The target is an Apolipoprotein D and lipocalin family protein from Rhodobacterales.

Target sequence: MVGCQKPAETVAPMALRNQSAPVAAQVDATEARISGDWRVVAGVGIPVGSKVSIGQGVMAVNGSALPLAQVGPGQFNAAGTALWVHWLDADARTVAMGDPDGHWYFVMDRTGKPGERMTAARTILDWYGYDTTRL

Starting minibinder: MSESEKLKEEIAEEISKLYAEFKEEVPRGNRFAKLVLEYGVMNAFVAKGGKFSDEDIKEVLERAYEKAKRNQ

Computed backbone of the complex, before any changes:
């Protein structure tokens, strides 16, 4: 049957986080600490190289401004979806974020070249049960 | 074409470039990618002073997808 499309939007991808794993947000990750410009260096749901800017209740992804609200310690709502900070390095240079349901997760770095911080971010996402082979 | 159709076409062209960055993510049900694109369309309407409905957003996204697919 030529042109028969799979109902891809109704067939949700497998959750890419072990839902039995404990998961937490980094409680001291405020909007102020994650504000400014970022580049996506690894991700599921957002392309590597994407430009992200956070500030004043907005998360702009490649120029698309999504409303961003902090709903708990290290826990954000981006346009109606969960986005938790799982790790923010001590200098707030590299951040690992994700959806605890496992549908998107990514690492951002202010310079685009995280170096050894990428290893730390990947390790923490793995500890929280994300499938880091997808990164 | 009508003024409304011209605006939708202009926005679809802009968003098709953003859509190309997300390639297969939105058709595969990635909600985050879909929200980025939906807000991209809404932001463009607001920036150009246009009024829009939910159906306008869906229509523009469909056009942007077809444009991105054709160019890939």
């Amino acid at each position: 049957m030529v042109g028969c499309q799979k109902p891809a939007e109704t067939v949700a991808p497998m959750a890419l986080r072990n839902q039995s794993a404990p998961v937490a947000a980094q409680v001291d990750a405020t909007e102020a600490r994650i504000s400014g410009d970022w580049r996506v260096v690894a991700g599921v749901g957002i392309p590597v190289g994407s430009k992200v800017s956070i500030g004043q209740g907005v998360m702009a992804v490649n120029g698309s401004a999504l409303p961003l609200a902090q709903v708990g310690p290290g826990q954000f709502n981006a346009a109606g979806t969960a986005l938790w900070v799982h790790w923010l390095d001590a200098d707030a240079r590299t951040v690992a974020m994700g959806d605890p349901d496992g549908h998107w997760y990514f690492v951002m770095d202010r310079t685009g070249k995280p170096g050894e911080r990428m290893t730390a971010a990947r390790t923490i996402l793995d500890w929280y049960g994300y499938d880091t082979t997808r990164l | 074409m009508s003024e409304s159709e011209k605006l939708k076409e202009e926005i679809a062209e802009e968003i098709s470039k953003l859509y190309a960055e997300f390639k297969e993510e939105v058709p595969r049900g990635n909600r985050f990618a879909k929200l980025v694109l939906e807000y991209g369309v809404m932001n463009a309407f607001v920036a150009k002073g246009g009024k829009f409905s939910d159906e306008d957003i869906k229509e523009v996204l469909e056009r942007a997808y077809e444009k991105a697919k054709r160019n890939q």

Every structure and binding outcome here is a computed prediction, with no affinity experiment behind it.

## Position 32

True or false: tyrosine in place of the binder's Phe32 changes binding very little. False; predicted binding deteriorates sharply, leaving no reliable pose. Phe32 nestles among the target's Ile46, Val61, Leu66 and Trp104, greasy surroundings that probably accommodate a hydroxyl poorly. The starting design remains the incumbent, the best so far, until a variant beats it.

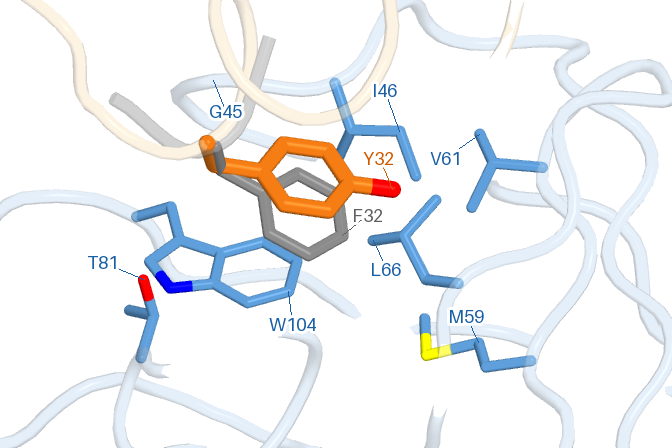
Tyrosine (orange) in place of Phe32 (gray), with target residues including Ile46, Leu66 and Trp104 in blue. Each close-up shows one of several predicted models, with close polar atoms joined by dashes; the text counts only contacts that most of the models share.

## Position 28

Is the interaction likely to be reinforced by asparagine in place of Arg28? No, it is likely undermined. Arg28 has no steady partner, asparagine only grazes the target's Pro13, and the binder's Glu25 gains contact with target Gly45. These changes don't explain the loss.

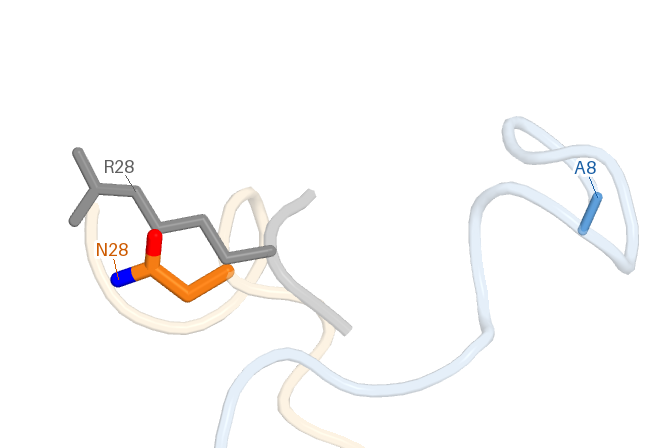
Asparagine in place of Arg28, with target Ala8.

## Positions 33 and 35

Do serine in place of Ala33 and tyrosine in place of Leu35 weaken binding? Yes, greatly, by prediction. Ala33 brushes the target's Gly45 and Leu35 rests on its Ala79 and Thr81, but the variant cannot be placed reliably. Either swap could be responsible.

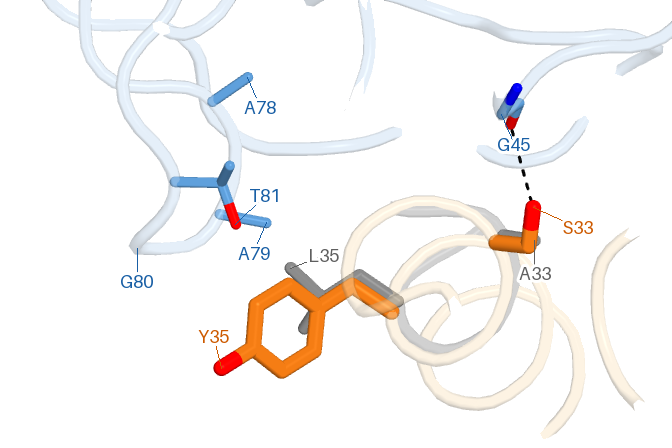
Serine at 33 and tyrosine at 35, with target Gly45, Ala79 and Thr81.

## Position 31

With glutamate in place of Arg31, would binding suffer? Yes, it is expected to. Arginine lies against the target's Trp104, whereas glutamate finds no steady partner. An aromatic face probably suits a long cation better than a shorter anion.

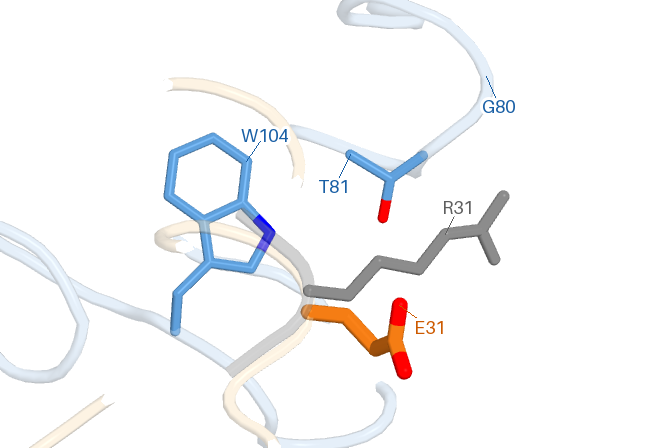
Glutamate in place of Arg31, with target Gly80, Thr81 and Trp104.

## Positions 25 and 39

True or false: arginine in place of Glu25 and glutamate in place of Tyr39 change binding very little. False; modelled binding drops steeply, with no dependable pose. Glu25 has no steady contact, but Tyr39 covers the target's Leu66, Pro67 and Ala79. Trading that ring for a charge may be costly, though neither swap is tested alone.

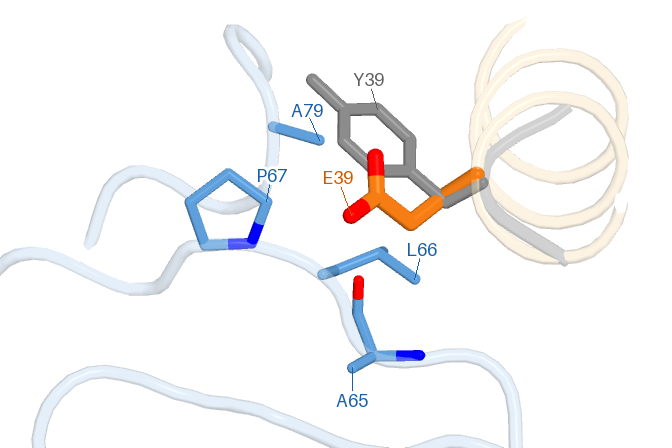
Glutamate in place of Tyr39, laid onto the earlier pose, with target Leu66, Pro67 and Ala79.

## Positions 25 and 27

Are phenylalanine in place of Glu25 and glutamate in place of Pro27 likely to reinforce the interaction? Yes, they likely do, and this variant becomes the incumbent. Neither old residue engages the target steadily, nor does Glu27, but Phe25 spreads across target Val44, Gly45, Ile46 and Pro47. Covering that nonpolar stretch plausibly helps, although the swaps cannot be credited separately.

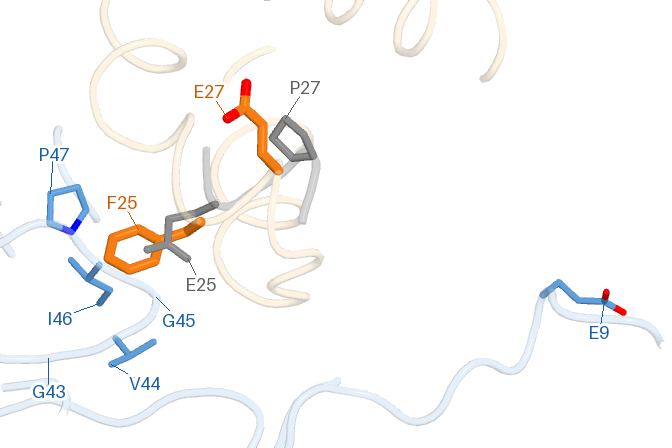
Phenylalanine at 25 and glutamate at 27, with target Val44, Gly45, Ile46 and Pro47.

## Positions 28 and 33

Do histidine in place of Arg28 and asparagine in place of Ala33 weaken binding? Yes, predicted binding falls heavily, and the pose becomes uncertain. In the incumbent, Arg28 touches the target's Met14 near the like-charged Arg134, while Ala33 skims its Gly45. Position 33 may have little room, but it never changes alone.

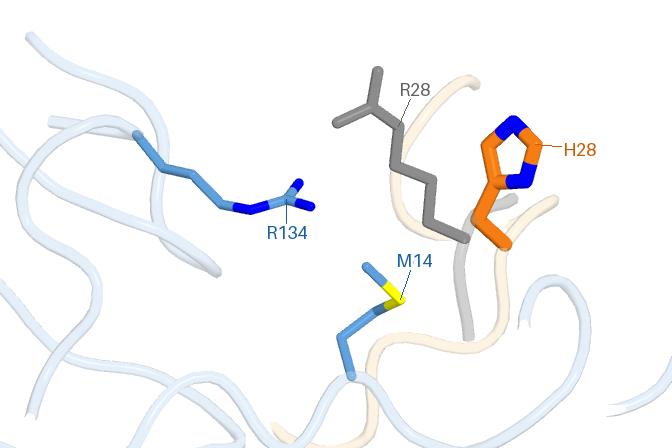
Histidine in place of Arg28, with target Met14 and Arg134.

## Positions 18 and 40

With histidines in place of Leu18 and Gly40, would binding suffer? Yes, severely in the model, which finds no trustworthy pose. Leu18 only grazes the target's Asn62 and Ser64, while Gly40 makes a backbone hydrogen bond to Ser64. So close an approach may leave no space for a ring, though either histidine could be at fault.

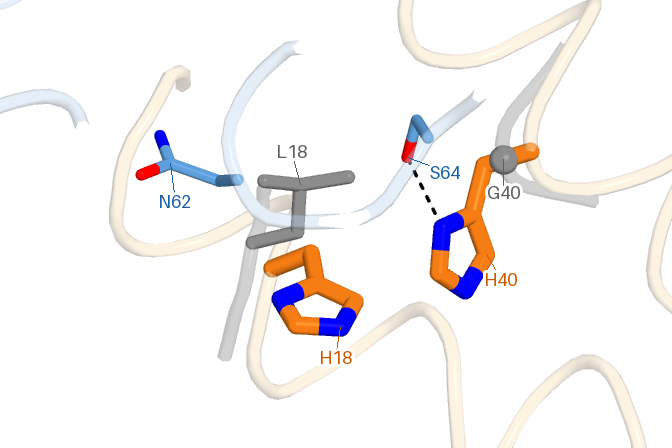
Histidines at 18 and 40, with target Asn62 and Ser64.

## Positions 20 and 28

True or false: leucine in place of Ala20 and asparagine in place of Arg28 change binding very little. False; predicted binding improves, and both swaps join the incumbent. Position 20 makes no steady contact either way. Asn28 gives up the target's Met14 but removes the positive charge near its Arg134, while binder Phe32 loses target Val61.

Relief of repulsion could explain why a swap that hurt earlier now appears in a winner, since Arg28 had no such neighbor in the starting design. Leu20 may also contribute.

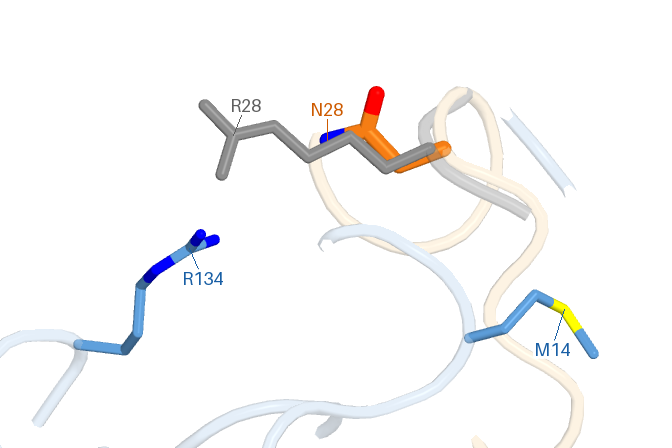
Asparagine in place of Arg28, with target Met14 and Arg134.

## Positions 32 and 36

Are methionine in place of Phe32 and isoleucine in place of Val36 likely to reinforce the interaction? No, they likely undermine it. Isoleucine keeps valine's contacts with target Val61, Leu66 and Ser64. Methionine retains target Leu66 and Trp104, but both it and binder Phe22 lose Ile46. Thinner hydrophobic cover may outweigh Arg31's new contact with target His103.

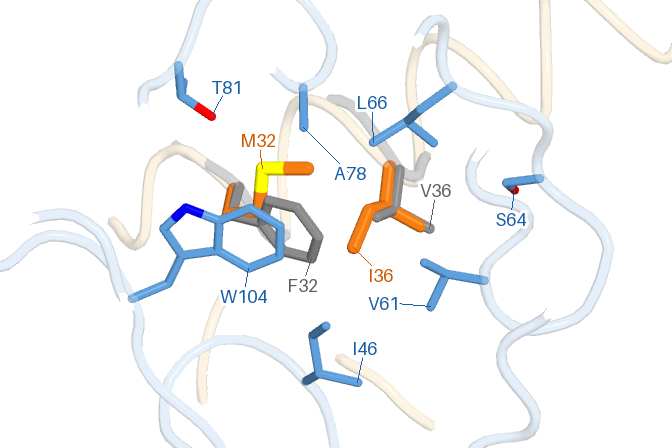
Methionine at 32 and isoleucine at 36, with target Ile46, Val61, Leu66 and Trp104.

## Positions 25 and 36

Do leucine in place of Phe25 and isoleucine in place of Val36 weaken binding? Yes, by a wide computed margin. Isoleucine again preserves valine's contacts, but leucine misses the target's Val44. The binder's Phe22 and Phe32 lose target Ile46, and its Asn30 loses a hydrogen bond to the target's His103 backbone. The larger ring may brace this region, though isoleucine could share the blame.

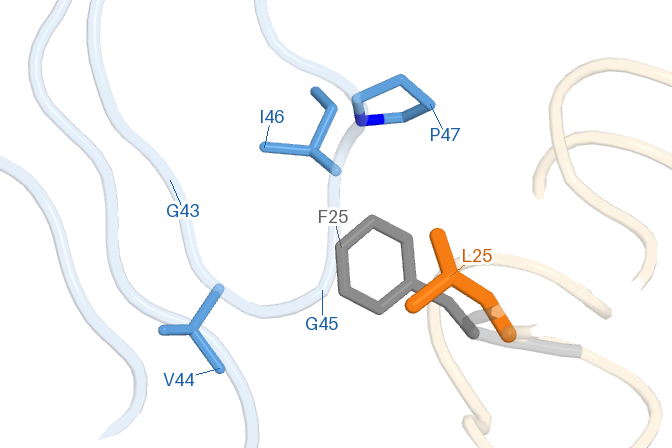
Leucine in place of Phe25, with target Val44, Gly45, Ile46 and Pro47.

## Positions 22 and 35

With leucine in place of Phe22 and methionine in place of Leu35, would binding suffer? Yes, a large loss is predicted. Leu22 keeps the target's Pro47 but not Ile46, and binder Glu21 loses its hydrogen bond to target Asn62. Met35 trades target Thr81 for Leu66 and Ala78, and Phe32 regains Val61, apparently without compensating.

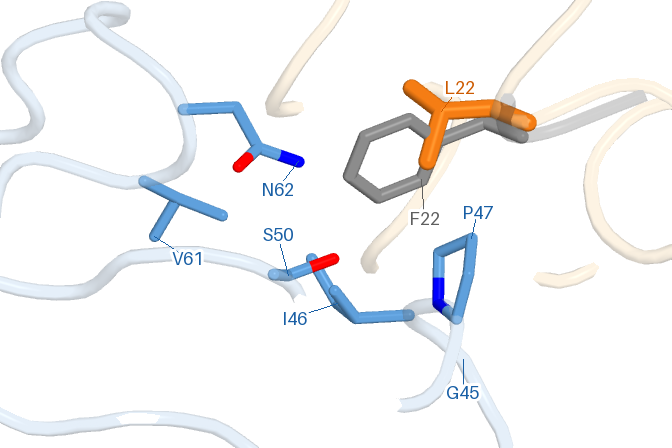
Leucine in place of Phe22, with target Ile46, Pro47 and Asn62.

## Position 35

True or false: lysine in place of Leu35 changes binding very little. False; modelled binding improves, making this the incumbent. Lysine keeps the target's Ala79 and releases Thr81, while binder Phe32 gains target Leu83. A flexible chain with a water-loving tip may let the neighboring ring settle better.

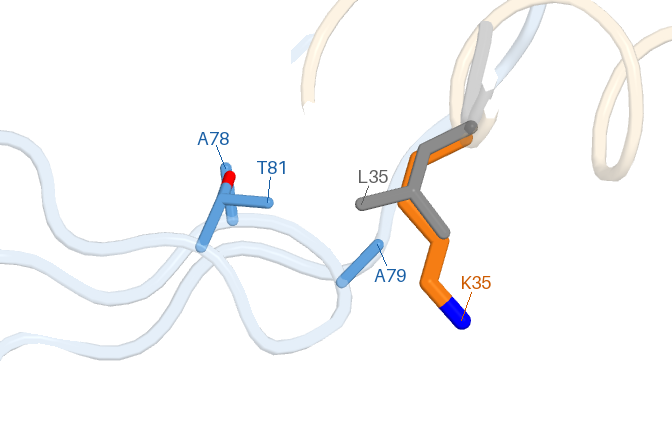
Lysine in place of Leu35, with target Ala78, Ala79 and Thr81.

## Position 36

Is phenylalanine in place of Val36 likely to reinforce the interaction? No, it likely undermines it badly, and no convincing pose emerges. Valine fits against the target's Val61 and Leu66, with a backbone hydrogen bond to its Ser64. A ring is probably too bulky here.

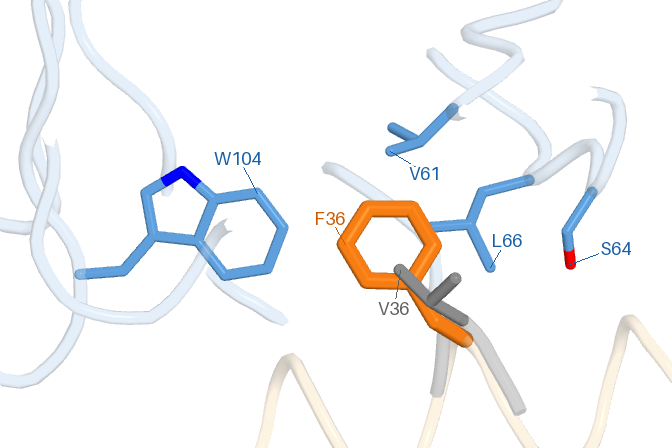
Phenylalanine in place of Val36, with target Val61, Ser64 and Leu66.

## Positions 29 and 32

Do asparagine in place of Gly29 and valine in place of Phe32 weaken binding? Yes, the predicted drop is large. Asparagine loses glycine's faint touch on target Pro13. Phe32 now reaches the target's Ile46, Met59, Leu66, Leu83, Trp104 and Phe106; valine manages only Thr81 and Trp104. Binder Arg31 also loses Trp104, and Tyr39 loses target Ala65. An underfilled pocket is plausible, though the loop swap may matter too.

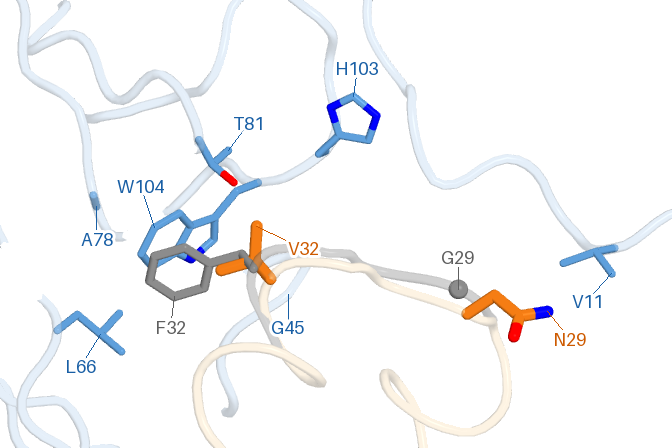
Asparagine at 29 and valine at 32, with target Leu66, Thr81 and Trp104.

## Positions 29 and 31

With methionine in place of Gly29 and tyrosine in place of Arg31, would binding suffer? Yes, according to the prediction. Methionine merely brushes the target's Val11 and Pro13. Tyrosine keeps target Thr81 and Trp104, and Phe32 gains Thr81, but arginine's hydrogen bond to the target's Gly80 backbone disappears. Losing that bond, or glycine's flexibility, could be the cost.

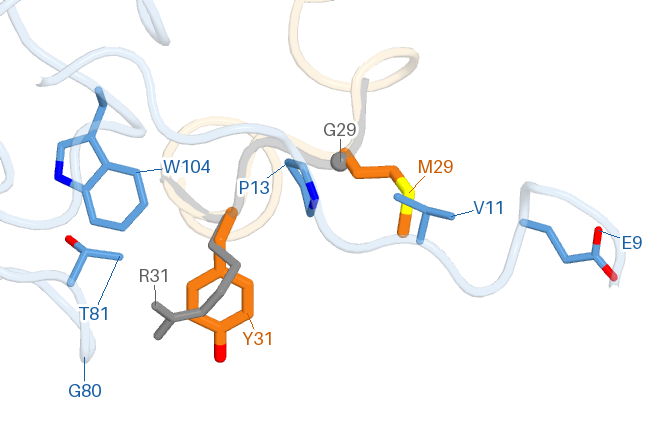
Methionine at 29 and tyrosine at 31, with target Pro13, Gly80 and Trp104.

## Positions 30 and 32

True or false: glutamine in place of Asn30 and arginine in place of Phe32 change binding very little. False; computed binding deteriorates drastically, with no credible pose. Asn30 hydrogen-bonds to the target's His103 backbone, and Phe32 fills the hydrophobic pocket. Longer reach might spoil the bond, and burying a charge is usually costly.

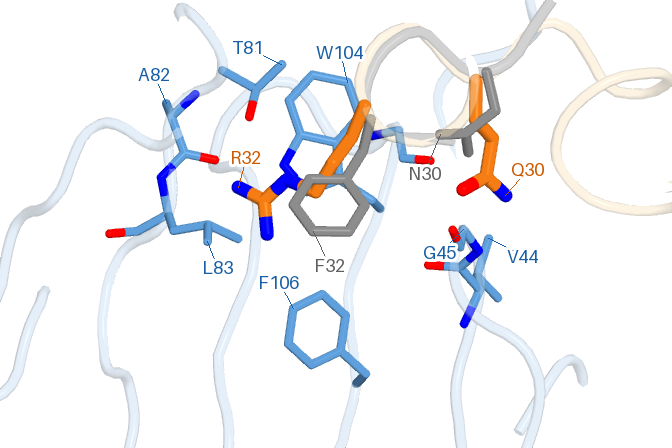
Glutamine at 30 and arginine at 32, laid onto the earlier pose, with target Leu83, His103 and Trp104.

## What this target wants

The best design carries Leu20, Phe25, Glu27, Asn28 and Lys35. Its modelled interface is confident, and its predicted binding is far better than the start's.

Final sequence: MSESEKLKEEIAEEISKLYLEFKEFVENGNRFAKKVLEYGVMNAFVAKGGKFSDEDIKEVLERAYEKAKRNQ

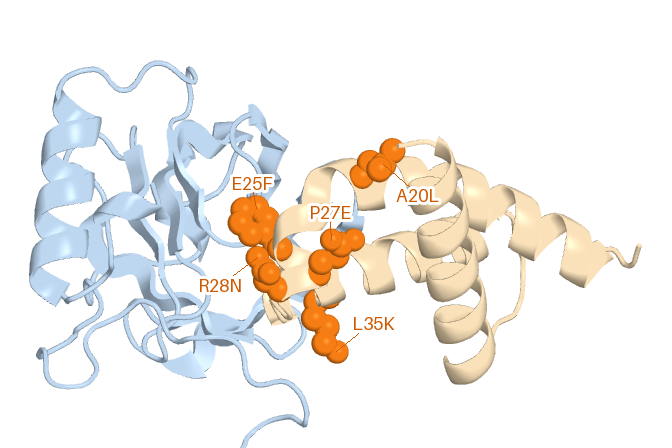
The final complex, with the target pale blue, the binder pale orange and changed side chains as orange spheres.

The predictions favor aromatic cover on the target's nonpolar surfaces: binder Phe32 in the pocket around Leu66 and Trp104, Phe22 and Phe25 over Ile46 and Pro47, and Tyr39 across Leu66, Pro67 and Ala79. Near target Ser64, they favor small residues, Val36 and Gly40.

Around that core, the preferred design hydrogen-bonds through Glu21 to target Asn62, and through Asn30, Arg31 and Asn43 to the target backbone at His103, Gly80 and Ala65. Lysine is favored over leucine at 35, and position 28 may be best uncharged when it lies near target Arg134.

The predictions discourage a hydroxyl at 32, an acid at 31 and a ring at 36. Less certainly, because those swaps come in pairs, they argue against shrinking the phenylalanines, putting a charge at 32 or 39, or enlarging Gly29, Ala33 or Gly40.